# Substitutions in an antibody Fv against Cas2

The target was the CRISPR-associated endoribonuclease Cas2 from Methanoregulaceae.

Target sequence: MDTRFIIVCYDIPETKVRNRLVQLLFATGLSRIQYSVFYGVIPVGRISRMRSRMQAEFSDPENKILVTELCQSCISHLSCLHVDINTRARTFIVV

Starting Fv, numbered sequentially along each chain: VH: DVKLQESGGGLVQPGGSLKLSCAASGFTFSKHDMSWVRQTPEKRLEWVAYISLDGGYTYYPDTVKGRFTISRDNAKNTLYLQMNSLKEDTAMYYCAREEKGYGGTDDFDVWGAGTTVTVSS VL: DIQMTQSPSSLSASLGGKVTITCKASQDINNYLAWYQHKPGKGPRLLIHYASKLEPGIPSRFSGSGSGRDYSFSISNLEPEDIATYYCLQEYDLSTFGGGTKLEIK

Backbone model:
């Protein structure tokens, strides 16, 4: 199974638009870690489709969305403070 | 009307190559992911290639990976499938538009009529 | 690749009856499953997405259910227009069709 650990961050001013993005992120299989930050280990084809929906449905320049994929080496150096990330992908808890 | 029209099918020898085209009209082509799906002589459907709306991401099943290349030209509203090293690839090839589905899935909502590829010695 | 096992490969039923088709995935696909109807000379038609969500314009006599690896599709009150081949499609990781089910109405 070809999967990637991804993090999605956003700044969406309009509440209705923000809620639609949140629905997409949950439906993609991501978990919320902060108000505007989601993460998960997701198959590459689903990530591509998520990106396409972001491009097609959130094209207004005031809608800011960041998606990053982390390699295994990058995950091993992840530092967390007051955040608990699921260990299925690789997580580190930092207080 | 939304329409997809495949072309470029034909008879080809094993080990040969063929390039299929799919002309799109009636919708904003660059806002849709696209796929190629084939129907085998046994009437099975097999997805064979995916390309994201900007061409940045492509995926293939193991059966065709390394032999098939999907591409698109958004300025010409055209999808392509380059098929090399043909072997057990005889099928009707469909161009399919992906539409936004609930729950993060893209559904194949518009299909062409198909173009036939026959691989025979 | 995720494998999809669809059963039965063919079936015959009476008008007004009910049929059920199943698909089993080689792993959990988290409801990322669709059902398609395919008639000769046309491209497939999407009936159900996300395991159970009926597409707009599709009659309510079509239904889908399931979770995890096991999914079912049913047609009640069969009509002559339902003669077709039906396919499941997983889209959790890439895309894989089931082997198809040819429905005949006797």
């Amino acid at each position: 199974m070809d999967t990637r650990f991804i993090i999605v961050c956003y700044d969406i001013p309009e509440t209705k638009v923000r809620n639609r993005l949140v629905q997409l992120l949950f439906a993609t299989g991501l978990s919320r870690i902060q108000y505007s930050v989601f993460y998960g280990v997701i198959p590459v084809g689903r990530i591509s489709r998520m990106r396409s929906r972001m491009q097609a449905e959130f094209s207004d320049p005031e809608n800011k969305i960041l998606v990053t994929e982390l390699c295994q080496s990058c995950i091993s150096h992840l530092s967390c403070l007051h955040v608990d990330i699921n260990t299925r992908a690789r997580t580190f808890i930092v207080v | 009307d939304v329409k997809l029209q495949e072309s470029g099918g034909g008879l080809v020898q094993p080990g040969g190559s063929l390039k299929l085209s799919c002309a799109a009209s009636g919708f904003t082509f660059s806002k849709h992911d696209m796929s190629w799906v084939r129907q085998t002589p046994e009437k099975r459907l097999e997805w064979v290639a995916y390309i994201s709306l900007d061409g940045g991401y492509t995926y293939y099943p193991d059966t065709v990976k390394g032999r098939f290349t999907i591409s698109r030209d958004n300025a010409k509203n055209t999808l392509y499938l380059q098929m090399n090293s043909l072997k057990e690839d005889t099928a009707m090839y469909y161009c399919a538009r992906e539409e936004k589905g609930y729950g993060g899935t893209d559904d194949f909502d518009v299909w062409g009529a198909g173009t036939t590829v026959t691989v025979s010695s | 690749d995720i494998q999809m096992t669809q059963s039965p490969s063919s079936l015959s039923a009476s008008l007004g009856g009910k049929v059920t088709i199943t698909c089993k995935a080689s792993q959990d696909i988290n409801n990322y499953l669709a059902w398609y109807q395919h008639k000769p000379g046309k491209g497939p038609r999407l009936l159900i997405h996300y395991a159970s969500k009926l597409e707009p314009g599709i009659p309510s006599r079509f239904s889908g259910s399931g979770s995890g690896r096991d999914y079912s599709f049913s047609i009640s009150n069969l009509e002559p227009e339902d003669i077709a081949t039906y396919y499941c499609l997983q889209e959790y990781d890439l895309s894989t069709f089931g082997g198809g089910t040819k429905l005949e109405i006797k």

All structures and outcomes below were computed, and none was confirmed by experiment.

## Candidate 1: VH K100P

VH K100P was predicted to improve binding over the starting Fv. Proline lay against target R53, as lysine had, and VL Y32 gained a hydrogen bond to the backbone of target G29. Removing a positive charge beside an arginine, or stiffening CDR-H3, may have helped. This candidate became the template, the best design so far and the basis for further substitutions.

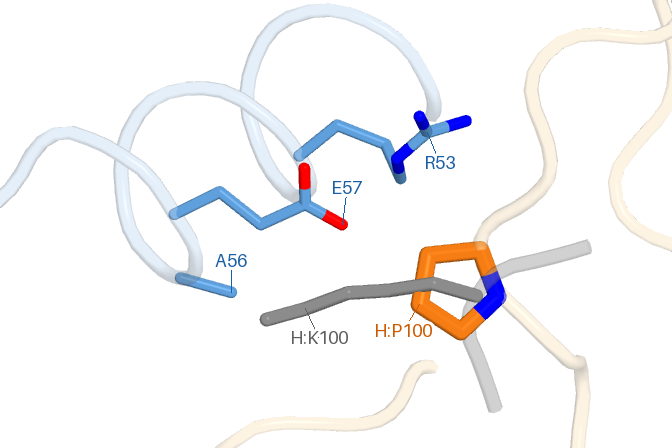
VH K100P near target R53, A56 and E57, with the old side chain gray, the new one orange and target residues blue. In every panel, a dashed line is a polar contact in that particular model; the text goes by what most predictions agree on, which may be fewer bonds.

## Candidate 2: VH Y102A

With VH Y102A, modelled association was on par with the template. This CDR-H3 tyrosine had only grazed target R53, and alanine made no lasting contact, so the ring apparently contributed little in this pose. The template was kept.

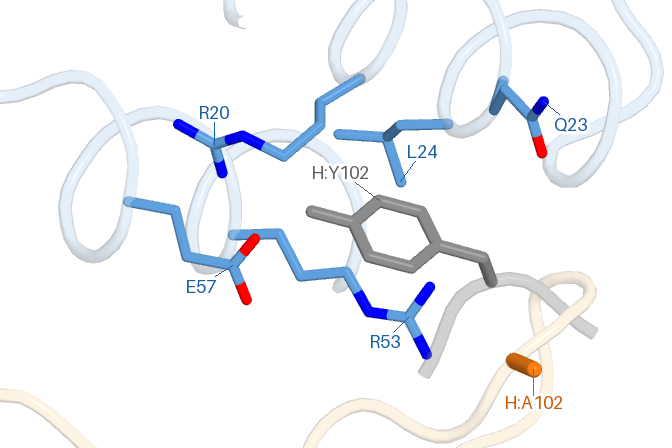
VH Y102A with target R20, Q23, L24, R53 and E57.

## Candidate 3: VH P100F/Y102P and VL E91D

My read on VH P100F/Y102P with VL E91D was a loss in predicted affinity. VH F100 reached target L24 as well as R53, and VH E99 gained a salt bridge to R53, while VH P102 made no stable contact. In CDR-L3, VL D91 kept the backbone hydrogen bond to target R46. The contacts did not explain the loss, and nothing was carried forward.

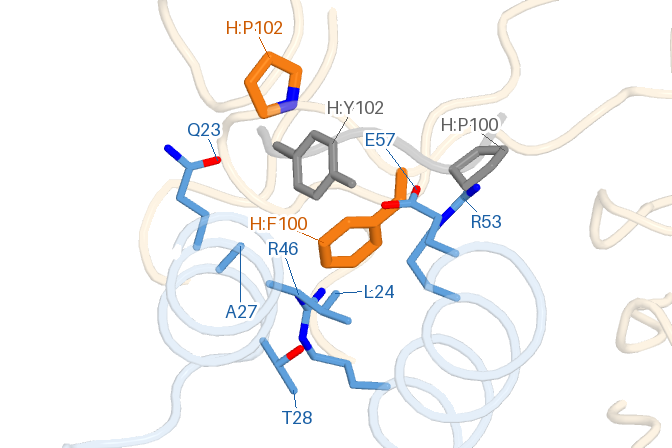
VH P100F/Y102P with target residues including L24, A27, R46 and R53.

## Candidate 4: VH P100E and VL Q27T

VH P100E with VL Q27T was predicted to impair binding severely. VH P100 had rested on target R53, and VL Q27 in CDR-L1 had brushed target M1. The candidate could not be placed reliably on the target, leaving its contacts and the cause unknown. Both substitutions were dropped.

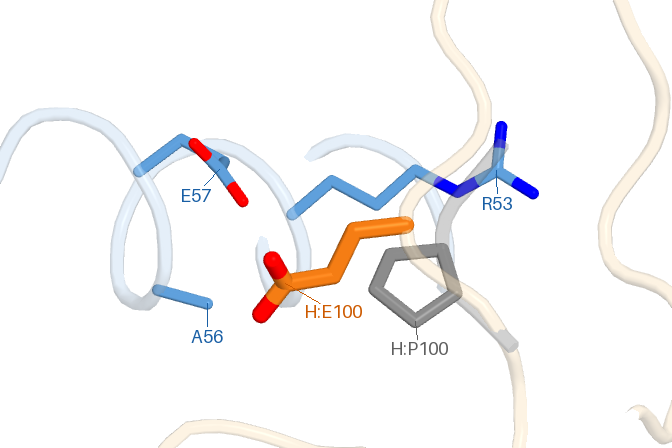
VH P100E with target R53, A56 and E57.

## Candidate 5: VH D106S and VL N30G

For the binder carrying VH D106S and VL N30G, computed association was favored over the template. In CDR-H3, serine touched target R49 more lightly than aspartate had, while VL position 30 made no lasting contact either way.

Nearby, VH Y102 settled against target A27, and a backbone hydrogen bond to target R46 passed from VH G104 to G103. The bonds from VL Y32 to target G29 and VL E91 to target R46 disappeared. Loop rearrangement may explain the gain, though neither substitution was isolated. Both entered the template.

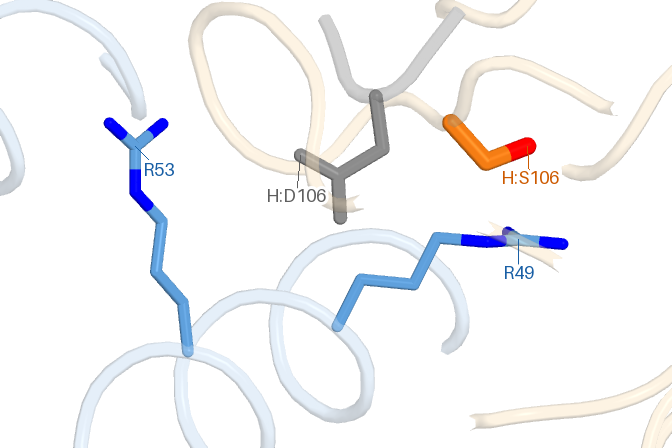
VH D106S with target R49 and R53.

## Candidate 6: VH Y102P

I read VH Y102P as a loss in expected affinity. Proline gave up the tyrosine's packing against target A27, and VH G101 lost its backbone hydrogen bond to target R53. A hydrogen bond from VH D54 to target Q55 and closer contact between VH S106 and target R49 apparently did not compensate. The template retained tyrosine.

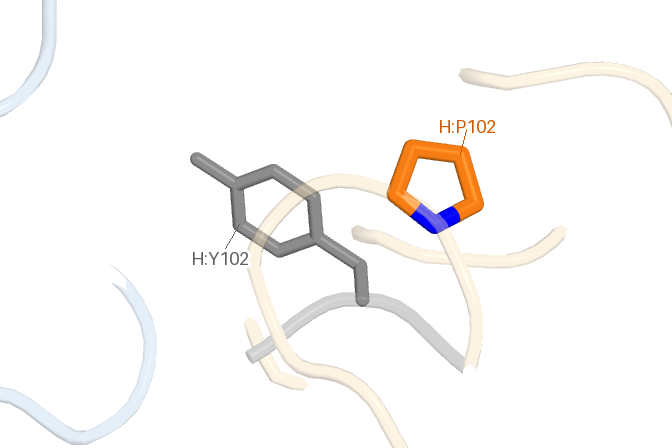
VH Y102P, with the old binder laid onto the new pose and no target residue near enough to draw.

## Candidate 7: VH Y59L and VL Q27G

VH Y59L with VL Q27G was predicted to weaken binding. In CDR-H2, tyrosine had covered target V44 and G45, whereas leucine reached only G45. VL G27 lost the faint contact with target M1, and VL Y92 lost its backbone hydrogen bond to target R46. Reduced coverage was a plausible cause, but the two effects could not be separated. Neither substitution was kept.

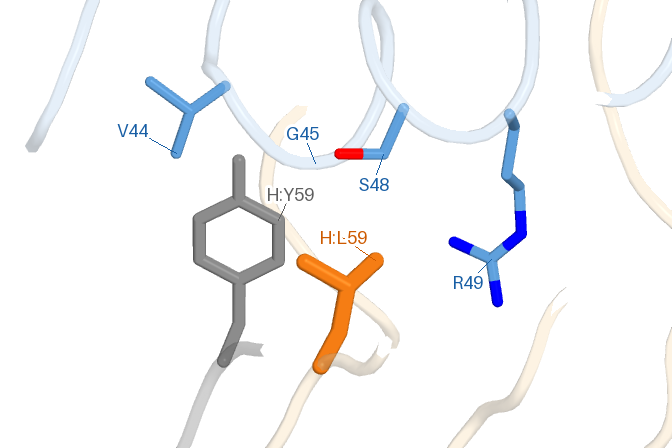
VH Y59L with target V44, G45, S48 and R49.

## Candidate 8: VH Y50H

With VH Y50H, modelled association was strongly disfavored relative to the template. This CDR-H2 tyrosine had hydrogen-bonded to target S48 and lain across S48 and R49. Histidine touched and hydrogen-bonded to R49 alone. Although VH Y57 and Y59 gained contacts, the longer phenolic side chain seemed important for reaching target S48. Tyrosine stayed.

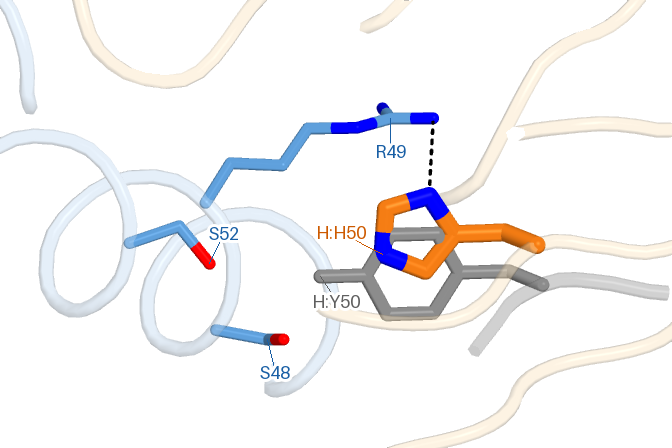
VH Y50H with target S48, R49 and S52.

## Candidate 9: VH Y102P and VL E91D

My read on VH Y102P with VL E91D was a drop in computed affinity. Proline again lost target A27, while VL D91 skimmed target R46 as glutamate had. VH G103 lost its backbone bond to that arginine, and VH Y59 left target G45. These losses seemingly outweighed new hydrogen bonds from VH D54 and S106 to target Q55 and R49, respectively. The template stood.

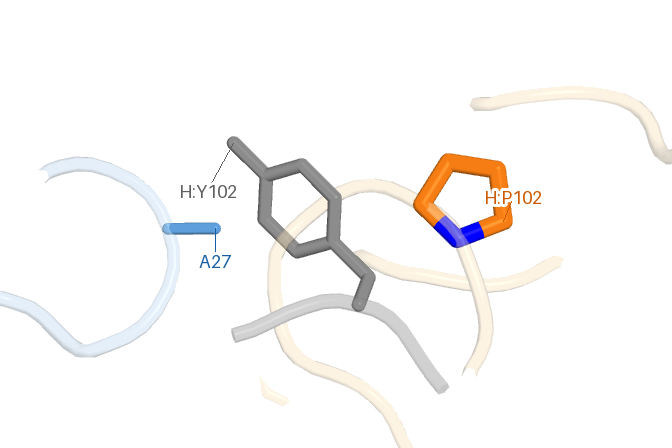
VH Y102P with target A27.

## Candidate 10: VH D54N/Y102P and VL E55Q

VH D54N/Y102P with VL E55Q was predicted to impair binding greatly. In the template, VH D54 had grazed target Q55, VH Y102 had rested on target A27, and VL E55 in CDR-L2 had made no stable contact. No trustworthy pose emerged to explain the result, and the candidate was discarded.

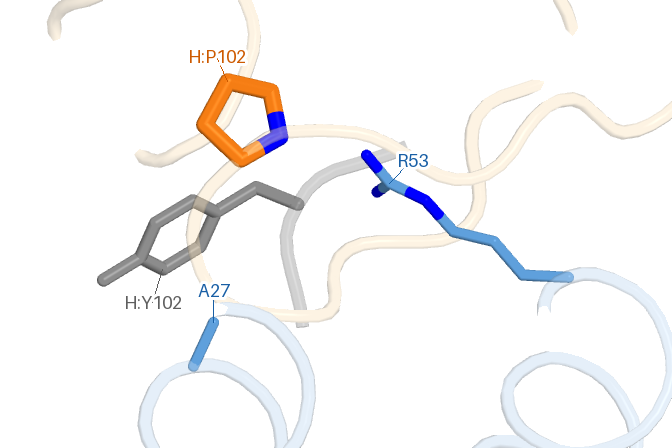
VH Y102P with target A27 and R53, the candidate laid onto the earlier design's pose.

## Candidate 11: VH Y102P/G103D and VL E91D

For the binder carrying VH Y102P/G103D and VL E91D, predicted association was favored over the template. VH position 102 traded packing on target A27 for a light touch on R53. VH position 103 traded its backbone bond to target R46 for a light touch on A27, and VL D91 skimmed target R49 as well as R46. VH D54 and S106 gained the same hydrogen bonds as in candidate 9, while VH Y57 and Y59 lost some packing.

Only VH G103D separated this candidate from candidate 9, so it made the difference in this background. Its sparse contacts did not show why, although a negative charge may suit this arginine-rich surface. All three substitutions entered the template.

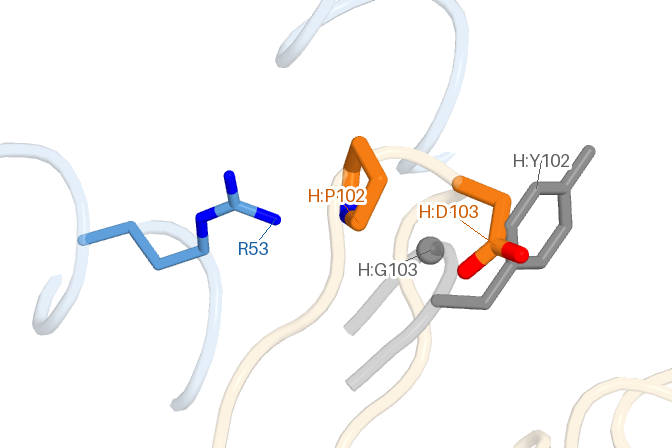
VH Y102P/G103D with target R53, the old binder laid onto the new pose.

## Candidate 12: VH T105E and VL N31K

I read VH T105E with VL N31K as no real change in predicted affinity. Neither position, in CDR-H3 and CDR-L1 respectively, engaged the target before or after. VH S106 lost its hydrogen bond to target R49 at no evident cost. The template was unchanged.

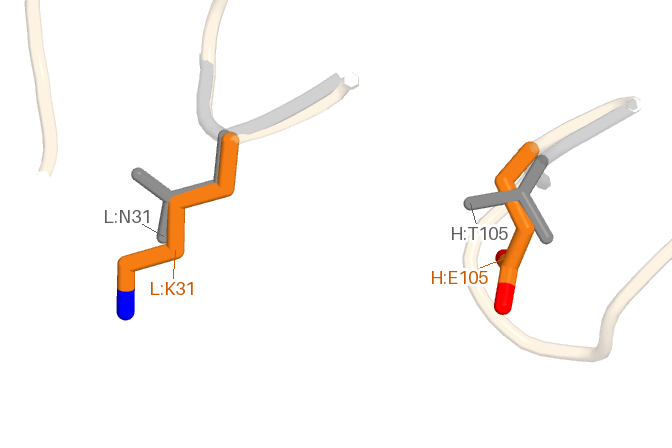
VH T105E and VL N31K, with no target residue near enough to draw.

## Candidate 13: VH G101Y and VL Y92F

VH G101Y with VL Y92F was predicted to impair binding. VH Y101 preserved the backbone bond to target R53. In CDR-L3, phenylalanine kept the tyrosine's contacts with target P43, R46 and F92 but lost M1. VH S106 also lost its bond to target R49. Either the missing hydroxyl or the replacement of a flexible glycine could have been responsible. Both substitutions were set aside.

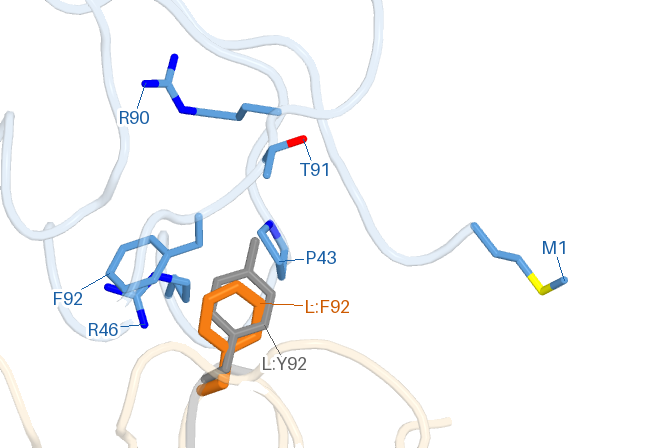
VL Y92F with target residues including M1, P43, R46 and F92.

## Candidate 14: VL Y92D

With VL Y92D, computed association was heavily disfavored relative to the template. Aspartate formed a salt bridge with target R46 but gave up the backbone bond to it and all packing against target M1, P43, R46 and F92. Neighboring VL D93 lost its hydrogen bonds to target G45 and R49, and VH S106 its bond to R49. Charge pairing apparently could not replace a broad aromatic surface, so tyrosine remained.

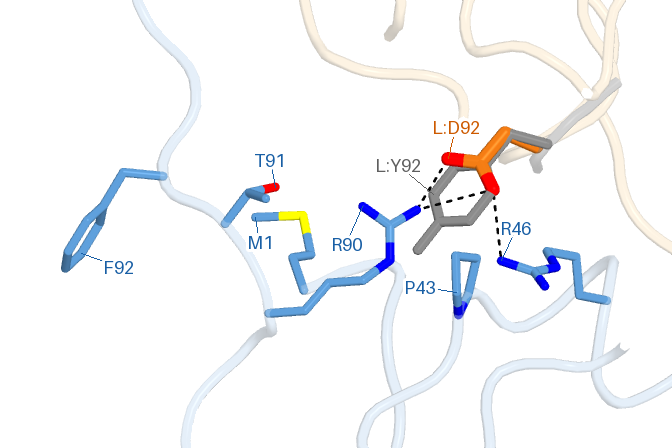
VL Y92D with target residues including M1, P43, R46 and F92.

## Candidate 15: VL Y32F

My read on VL Y32F was no real difference in modelled affinity. The CDR-L1 ring still lay against target R46, but the hydrogen bonds to that arginine and the target A27 backbone vanished. VH G104 gained a backbone bond to target R46, while VH S106 lost its bond to target R49. The hydroxyl appeared dispensable, but the template was kept.

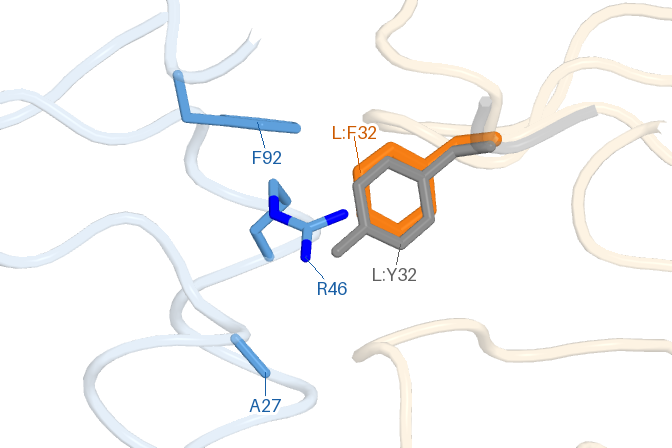
VL Y32F with target A27, R46 and F92.

## Candidate 16: VL Q27L/Y32I

VL Q27L/Y32I was predicted to reduce binding. Leucine sat more firmly on target M1 than glutamine had, but isoleucine lost the tyrosine's hydrogen bonds and scarcely reached target R46. VL D91 gained a salt bridge to target R49, while VL Y92 lost its backbone bond to target R46 and VL L94 left target G45. Given candidate 15, losing the ring was the likelier cause, though this was not isolated. Neither substitution was adopted.

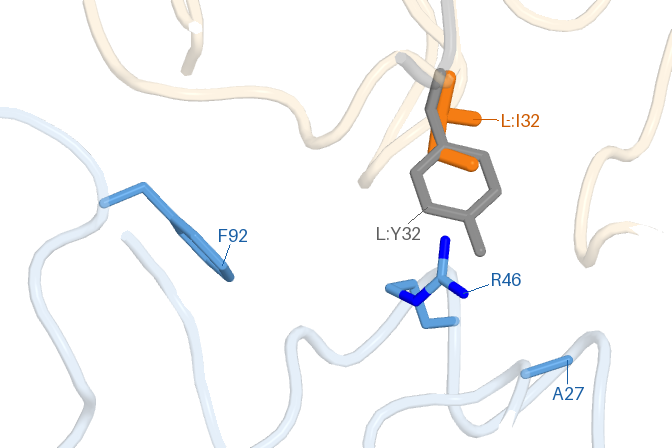
VL Y32I with target A27, R46 and F92.

## The resulting design

Candidate 11 was the overall best, carrying VH K100P/Y102P/G103D/D106S and VL N30G/E91D. Its predicted binding was far better than that of the starting Fv, with moderate confidence in the modelled interface.

Final sequence: VH: DVKLQESGGGLVQPGGSLKLSCAASGFTFSKHDMSWVRQTPEKRLEWVAYISLDGGYTYYPDTVKGRFTISRDNAKNTLYLQMNSLKEDTAMYYCAREEPGPDGTSDFDVWGAGTTVTVSS VL: DIQMTQSPSSLSASLGGKVTITCKASQDIGNYLAWYQHKPGKGPRLLIHYASKLEPGIPSRFSGSGSGRDYSFSISNLEPEDIATYYCLQDYDLSTFGGGTKLEIK

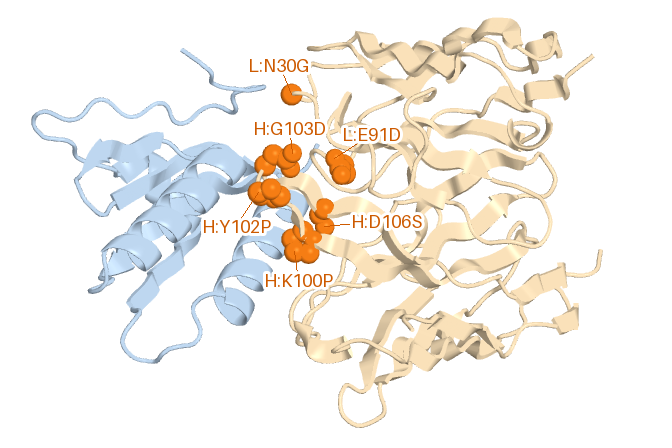
The whole final complex, with the target pale blue, the binder pale orange and side chains that differ from the start as orange spheres.

## What this target wants from a binder

The predictions favored aromatic side chains along the target helix bearing R46, S48 and R49. The clearest cases were tyrosine at VH 50, reaching target S48, and at VL 92, covering target M1, P43, R46 and F92. Paired substitutions also suggested keeping rings at VH 59 and VL 32, where phenylalanine sufficed at the latter. VH D33 and E98 supplied polar contacts to target S52 and R49 but were never varied.

In CDR-H3, the predictions favored proline over lysine at VH 100, aspartate at VH 103 alongside VH P102 and VL D91, and serine at VH 106 together with VL G30. They disfavored VH P102 without D103, replacing well-packed tyrosines with much smaller side chains, and giving up aromatic packing for a salt bridge.